# Substitutions in a minibinder for a bacterial STAS domain protein

The target is a bacterial STAS domain-containing protein.

Target sequence: MQKQADIMIENHHLVVTGDLQFANVMLVYQKSLQQISSCHELVFDFSRLQSSDSSGLALMVEWIRLARQQNKKIRFEHLSEDILSIAKAAGIDGMFNGKNG

Starting binder: SEEEEELRIRKKLVRAFKKHNKMLEEQIRALKEKIKKKKEKGEEEGEEELEEDEKLLRQFQVFQRIYKRLMPELEAKIEELEEELEEQ

Predicted complex (target, then binder):
């Protein structure tokens, strides 16, 4: 686990930071579950995420599933062009409903 | 061109998906073996640890399922783009 990534609540947003990679994505996911349980609405803020690979995409897909399961609204803010390009290439950019602008 | 860039991004993504799926398979196999050994010993003191291991296994399997679902559509799109670019 050489690269670091984290998730924390700031100003009612779930802020994702660092570099998301396969080696650390499960730890971020596990931490997010505790934070999601305390939020009525899920707003994931990617403005401080330095980089992500496809594991970040998989993480976002699962967060959407969890929000639906818990009847919570979800949106993603400040997704980078790189993440959006990866989502579009995977055919799932419509799932992210980028109406956070 | 825009189509050449799309192809490049998708090929890079396929390589990443394959790499991560292979790593997930290794993690899942190792965790299943760890869980099996704990159950064979019948340790009462490890019951909470076993529960955590099983929870982690299910979480890895969620990610594996996501990658396996996305891969075939991505590969089909790559083939489509390659054919279009070769035809001009």
């Amino acid at each position: 686990m050489q690269k670091q990534a984290d998730i924390m609540i700031e100003n009612h947003h779930l802020v994702v930071t660092g570099d998301l990679q396969f080696a650390n994505v499960m730890l971020v996911y596990q931490k997010s579950l505790q934070q999601i349980s305390s939020c009525h609405e899920l707003v994931f803020d990617f403005s401080r995420l330095q980089s992500s690979d496809s594991s970040g995409l998989a993480l976002m897909v699962e967060w959407i599933r969890l929000a639906r399961q818990q009847n919570k609204k979800i949106r993603f803010e400040h997704l980078s062009e790189d993440i959006l390009s990866i989502a579009k290439a995977a055919g799932i950019d419509g799932m992210f409903n980028g109406k956070n602008g | 061109s825009e189509e050449e860039e799309e192809l490049r991004i998708r090929k890079k993504l396929v390589r990443a998906f394959k790499k991560h799926n292979k790593m997930l398979e290794e993690q899942i196999r190792a965790l299943k073996e760890k869980i099996k050994k704990k159950k064979e010993k019948g340790e009462e003191e490890g019951e909470e640890e076993l529960e955590e291991d099983e929870k982690l296994l299910r979480q890895f399997q969620v990610f594996q399922r996501i990658y396996k679902r996305l891969m075939p559509e991505l590969e089909a799109k790559i083939e489509e783009l390659e054919e279009e670019l070769e035809e001009q």

Nothing here is measured: every structure and every effect on binding is a model's prediction.

## Around target Ser54 and Phe22

Binder Phe17, in the first helix, rests against target Ser54. Does F17H bind more strongly than the starting design?

Result: No, it is predicted to be far weaker, with no reliable bound arrangement. The smaller, more polar histidine may pack less well here.

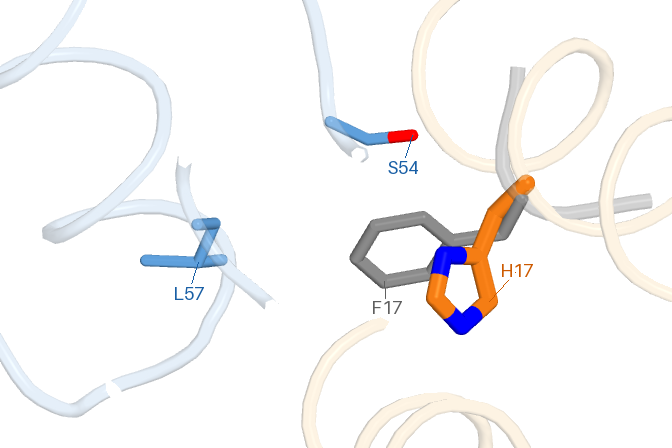
F17H near Ser54 and Leu57, with the old side chain gray, the new one orange and target residues blue. In every panel, a dashed line is a polar contact in that particular model; the text counts only contacts that most of the models share.

Binder Leu24 contacts target Phe22, and Phe60, in the second helix, contacts target Met26. Is L24F with F60I worth synthesizing for tighter binding?

Result: Likely so, since predicted binding improves, and this candidate becomes the current lead. Phe24 still meets Phe22, while Ile60 only grazes Met26. Pairing aromatic rings may help, but neither substitution is tested alone.

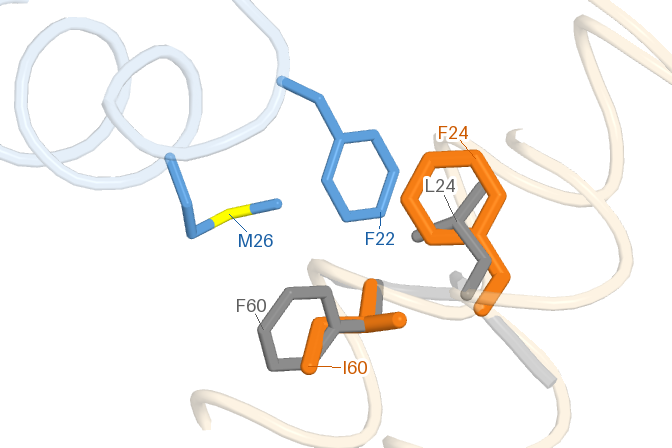
L24F and F60I with target Phe22 and Met26.

## The central face and its borders

Binder Phe63 lies against target Val25, Met26, Tyr29, Ala58 and Leu59. What does F63E do to binding?

Result: A large predicted reduction, leaving no credible complex. Burying a charge in this hydrophobic patch is probably costly.

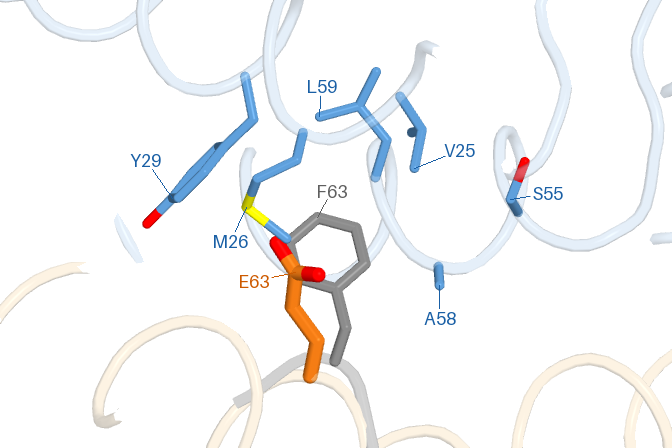
F63E laid onto the earlier design's pose, near target Met26, Tyr29 and Leu59.

Binder Gln59 touches target Met26 and Tyr29 and hydrogen-bonds to Gln30; binder Ile66 sits against target Ala58, Val61 and Glu62. Does Q59L with I66Y gain or lose affinity?

Result: It loses much of its predicted affinity and finds no dependable placement. Leucine lacks a polar tip and tyrosine may crowd its neighbors; either could be responsible.

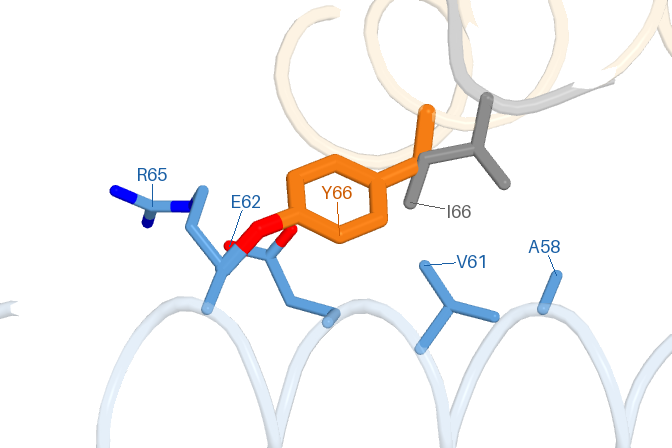
I66Y beside target Ala58, Val61, Glu62 and Arg65.

Binder Leu13 touches target Ile86, Ala89 and Ala90. Binder His20 and Met23 flank target Phe22, with His20 also hydrogen-bonding to Ser54. Is combining L13T, H20Y and M23Y a downgrade?

Result: Yes, a severe predicted downgrade, with uncertain docking. Threonine offers less hydrophobic surface, and the tyrosines may overfill the space around Phe22.

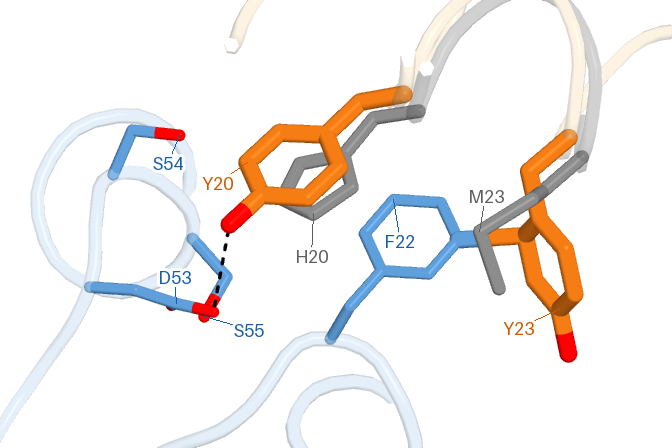
H20Y and M23Y around target Phe22, Asp53 and Ser54.

Binder His20 and Gln59 hydrogen-bond to target Ser54 and Gln30, respectively. Does H20L with Q59I improve on the current lead?

Result: No, it is a long step backward in predicted binding, and no convincing complex forms. Neither new side chain can hydrogen-bond, a plausible cause.

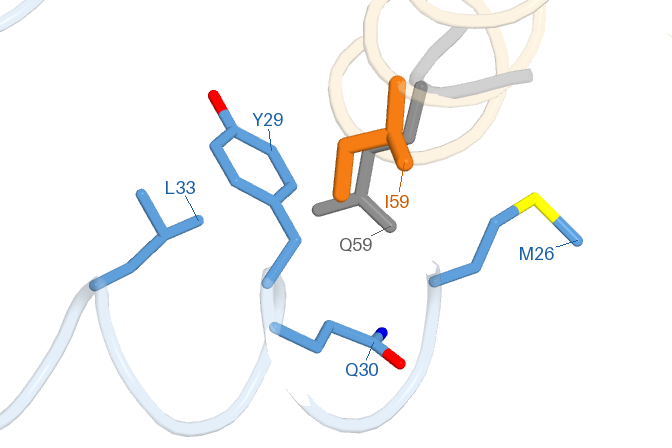
Q59I near target Met26, Tyr29, Gln30 and Leu33.

Binder Glu6 and Lys77 have no lasting target contacts, and Arg69 just brushes target Val61. Do E6I, R69H and K77F together make a stronger binder?

Result: No, a far weaker one in the model, without a settled binding mode. The old contacts do not explain this.

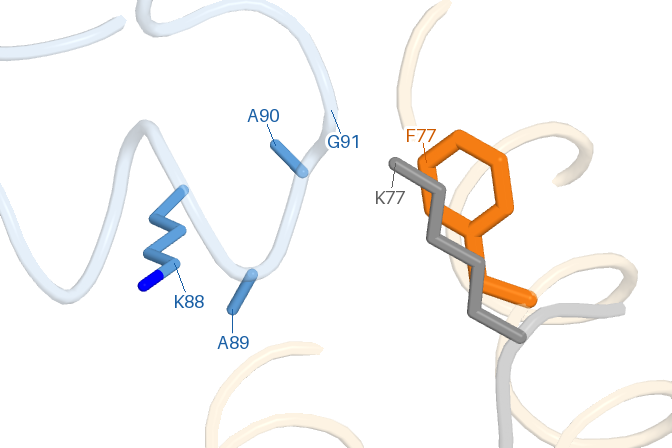
K77F near target Lys88, Ala89, Ala90 and Gly91.

Binder Phe63 covers the hydrophobic patch around target Met26, while Lys77 has no steady partner. Is F63H with K77R worth making?

Result: No, it is expected to bind much worse and cannot be placed reliably. Histidine's polarity is the likelier problem, though K77R is not tested separately.

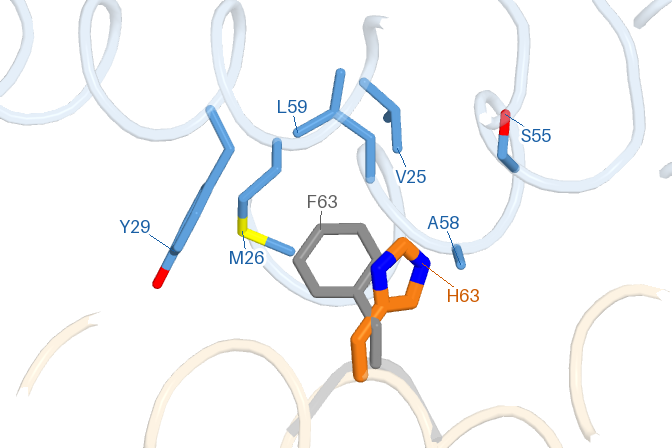
F63H laid onto the earlier design's pose, near target Val25, Met26 and Tyr29.

Binder Gln59 reaches target Met26, Tyr29 and Gln30. What comes of Q59A alone?

Result: A large reduction in predicted binding. Ala59 still touches Met26 and Tyr29, and binder Ile60 now rests on Met26, but the Gln30 hydrogen bond disappears. This position seems to need length, polarity or both.

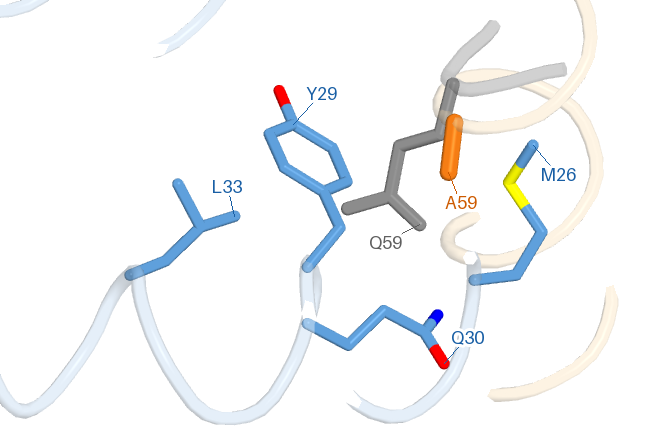
Q59A beside target Met26, Tyr29 and Gln30.

Binder Phe63 spans target Val25, Met26, Tyr29, Ala58 and Leu59. Does F63N gain or lose affinity?

Result: Predicted affinity falls sharply, and no trustworthy arrangement emerges. Even an uncharged polar group appears unsuited to this greasy surface.

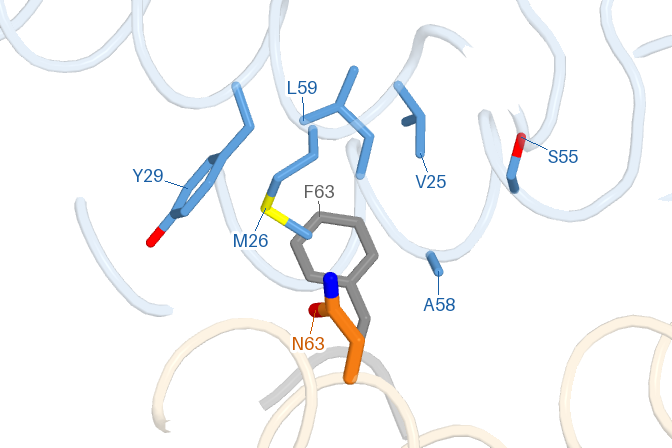
F63N laid onto the earlier design's pose, near target Tyr29, Ala58 and Leu59.

## Target Ser85 to Ala90, and the center

Binder Ile9 only skims target Ser85 and Ala89. Should I9Y be considered a downgrade?

Result: No, it is a predicted upgrade and becomes the current lead. Tyr9 settles against Ser85, although binder Leu56 loses contact with target Met26. The longer side chain probably closes a gap at this edge.

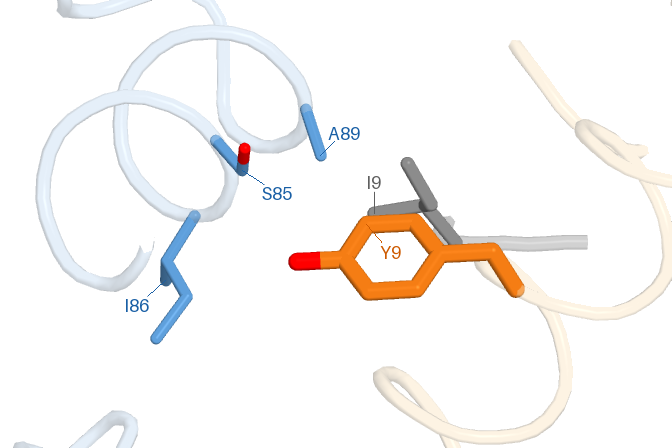
I9Y near target Ser85, Ile86 and Ala89.

Binder Met23 touches target Phe22, and Val62 touches target Glu62. Binder Tyr67 hydrogen-bonds to target Ser54 and Ser55 and lies against both and Ala58. Are M23I, V62K and Y67V together an improvement?

Result: No, they are a major predicted setback, with no clear docking. Valine cannot supply tyrosine's hydrogen bonds, but the other substitutions may share the blame.

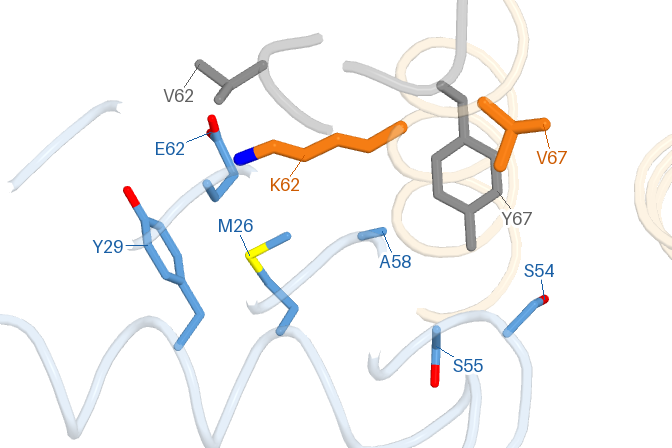
Y67V and V62K with target Ser54, Ser55, Ala58 and Glu62.

Binder Leu13 now contacts target Ile86, Gly46 has no steady partner, and Glu73 grazes target Ala90. Do L13I, G46A and E73L together strengthen binding?

Result: Yes, predicted binding is stronger, making this the current lead. Ile13 keeps the Ile86 contact, Leu73 brushes target Ala90 and Ile92, and binder Tyr9 gains a hydrogen bond to Ser85. Ala46 still has no partner but may steady its helix, while leucine may suit the nonpolar edge. The credit cannot be divided.

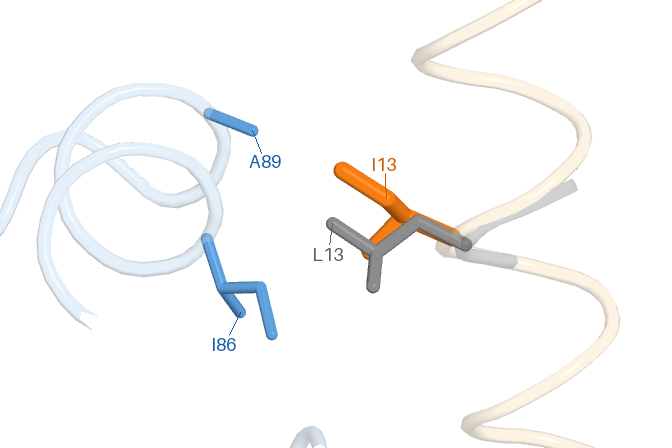
L13I beside target Ile86 and Ala89.

## Across the site, from target Phe22 to Ala89

Binder Met23 and Gln27 both lean on target Phe22. Is M23G with Q27A worth synthesizing?

Result: No, it is predicted to bind far worse. Gly23 hardly reaches Phe22 and Ala27 loses steady contact. Binder Phe17 gains target Ile86 and Tyr67 hydrogen-bonds to the Ser54 backbone, apparently too little to offset uncovering Phe22. Glycine may also loosen the helix.

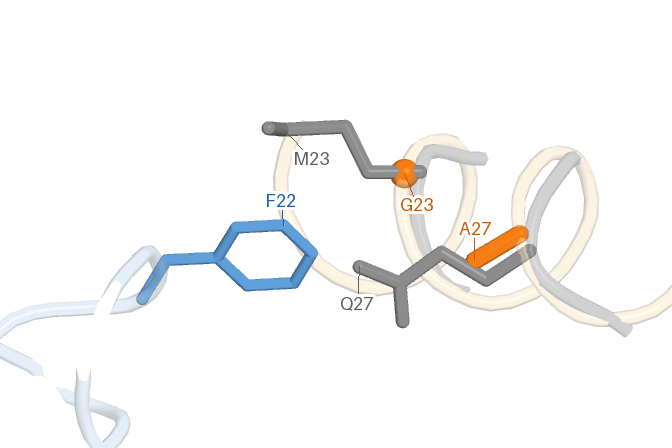
M23G and Q27A beside target Phe22.

Binder Gln59 touches target Tyr29 and hydrogen-bonds to Gln30, while Phe63 covers target Met26, Tyr29, Ala58 and Leu59. What is the outcome of Q59R with F63L?

Result: No meaningful predicted shift, so the current lead stays. Arg59 keeps Tyr29 and trades the Gln30 bond for contact with Leu33. Leu63 touches Val25, Met26 and Tyr29. Binder Tyr9 and Ile60 gain packing on target Ser85 and Met26, respectively. In this combination, another long polar residue at 59 and another hydrophobic one at 63 seem sufficient.

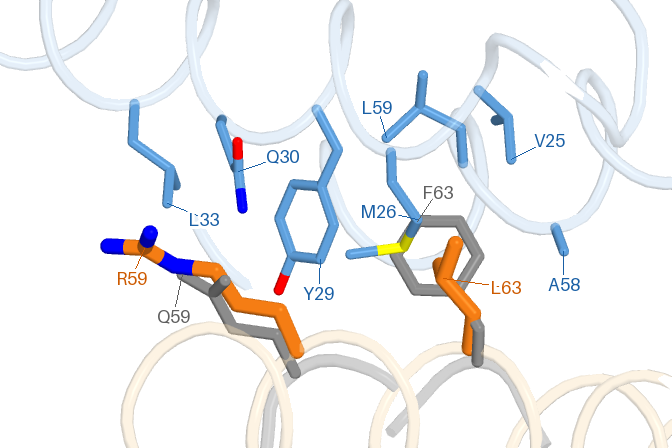
F63L and Q59R near target Val25, Met26, Tyr29 and Leu33.

Binder His20 contacts target Phe22 and hydrogen-bonds to Ser54. Does H20M gain or lose affinity?

Result: It loses predicted affinity. Met20 touches Phe22 and Ser55 but lacks the Ser54 bond, the probable cost. Elsewhere, binder Tyr67 stops packing on Ser55 and bonds to the Ser54 backbone, while Phe17 and Ile60 pick up target Ile86 and Met26, respectively.

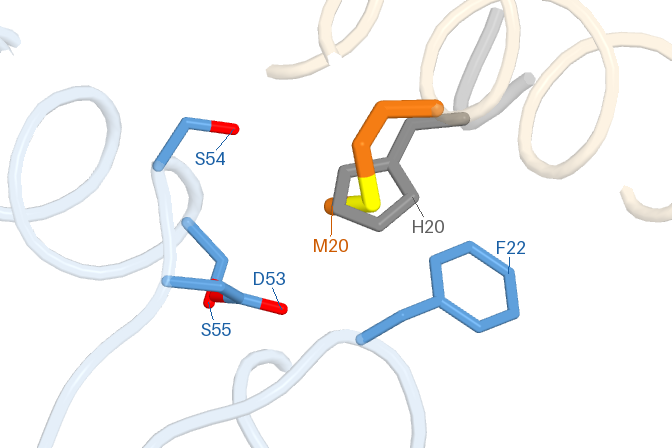
H20M near target Phe22, Ser54 and Ser55.

Binder Arg10 rests on target Ala89 and hydrogen-bonds to its backbone; Ile66 contacts target Ala58, Val61 and Glu62. Is R10H with I66V a downgrade?

Result: Yes, a large predicted one. His10 preserves both interactions, but Val66 no longer reaches Glu62. Binder Tyr67 loses packing on target Ser54, while Tyr9 gains it on Ser85. Looser packing or the lost positive charge may contribute, though these modest changes hardly explain so large a drop.

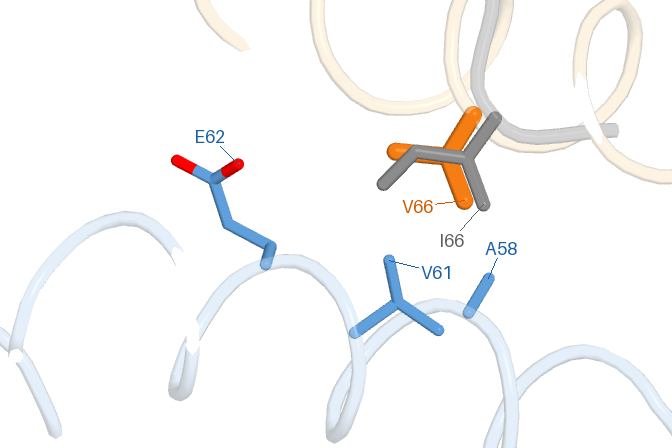
I66V beside target Ala58, Val61 and Glu62.

## What the predictions favor

The best design carries I9Y, L13I, L24F, G46A, F60I and E73L. It has a confidently modelled interface and is predicted to bind far better than the start.

Final binder: SEEEEELRYRKKIVRAFKKHNKMFEEQIRALKEKIKKKKEKGEEEAEEELEEDEKLLRQIQVFQRIYKRLMPLLEAKIEELEEELEEQ

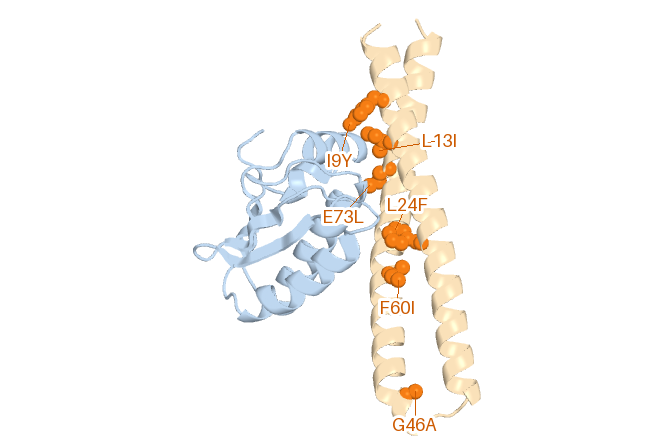
The final complex, with the target pale blue, the binder pale orange and the side chains that differ from the start as orange spheres.

The predictions favor a hydrophobic center: phenylalanine at binder position 63 against target Met26 and Tyr29, with Ile66 alongside. Position 59 prefers a long polar side chain, and the Arg59 and Leu63 pair is tolerated.

Target Phe22 is best kept enclosed by binder His20, Met23, Phe24 and Gln27. Near target Ser54, the model favors binder Phe17 for packing and His20 for hydrogen bonding, with Tyr67 also bonding there. Along target Ser85 to Ile92, the best design uses binder Tyr9 and Arg10 for hydrogen bonds, and Ile13, Leu70 and Leu74 for nonpolar contact.

The predictions argue against polar or charged residues at binder position 63, histidine at 17, short or purely hydrophobic side chains at 59, losing the hydrogen bond at 20, and trimming the side chains around target Phe22.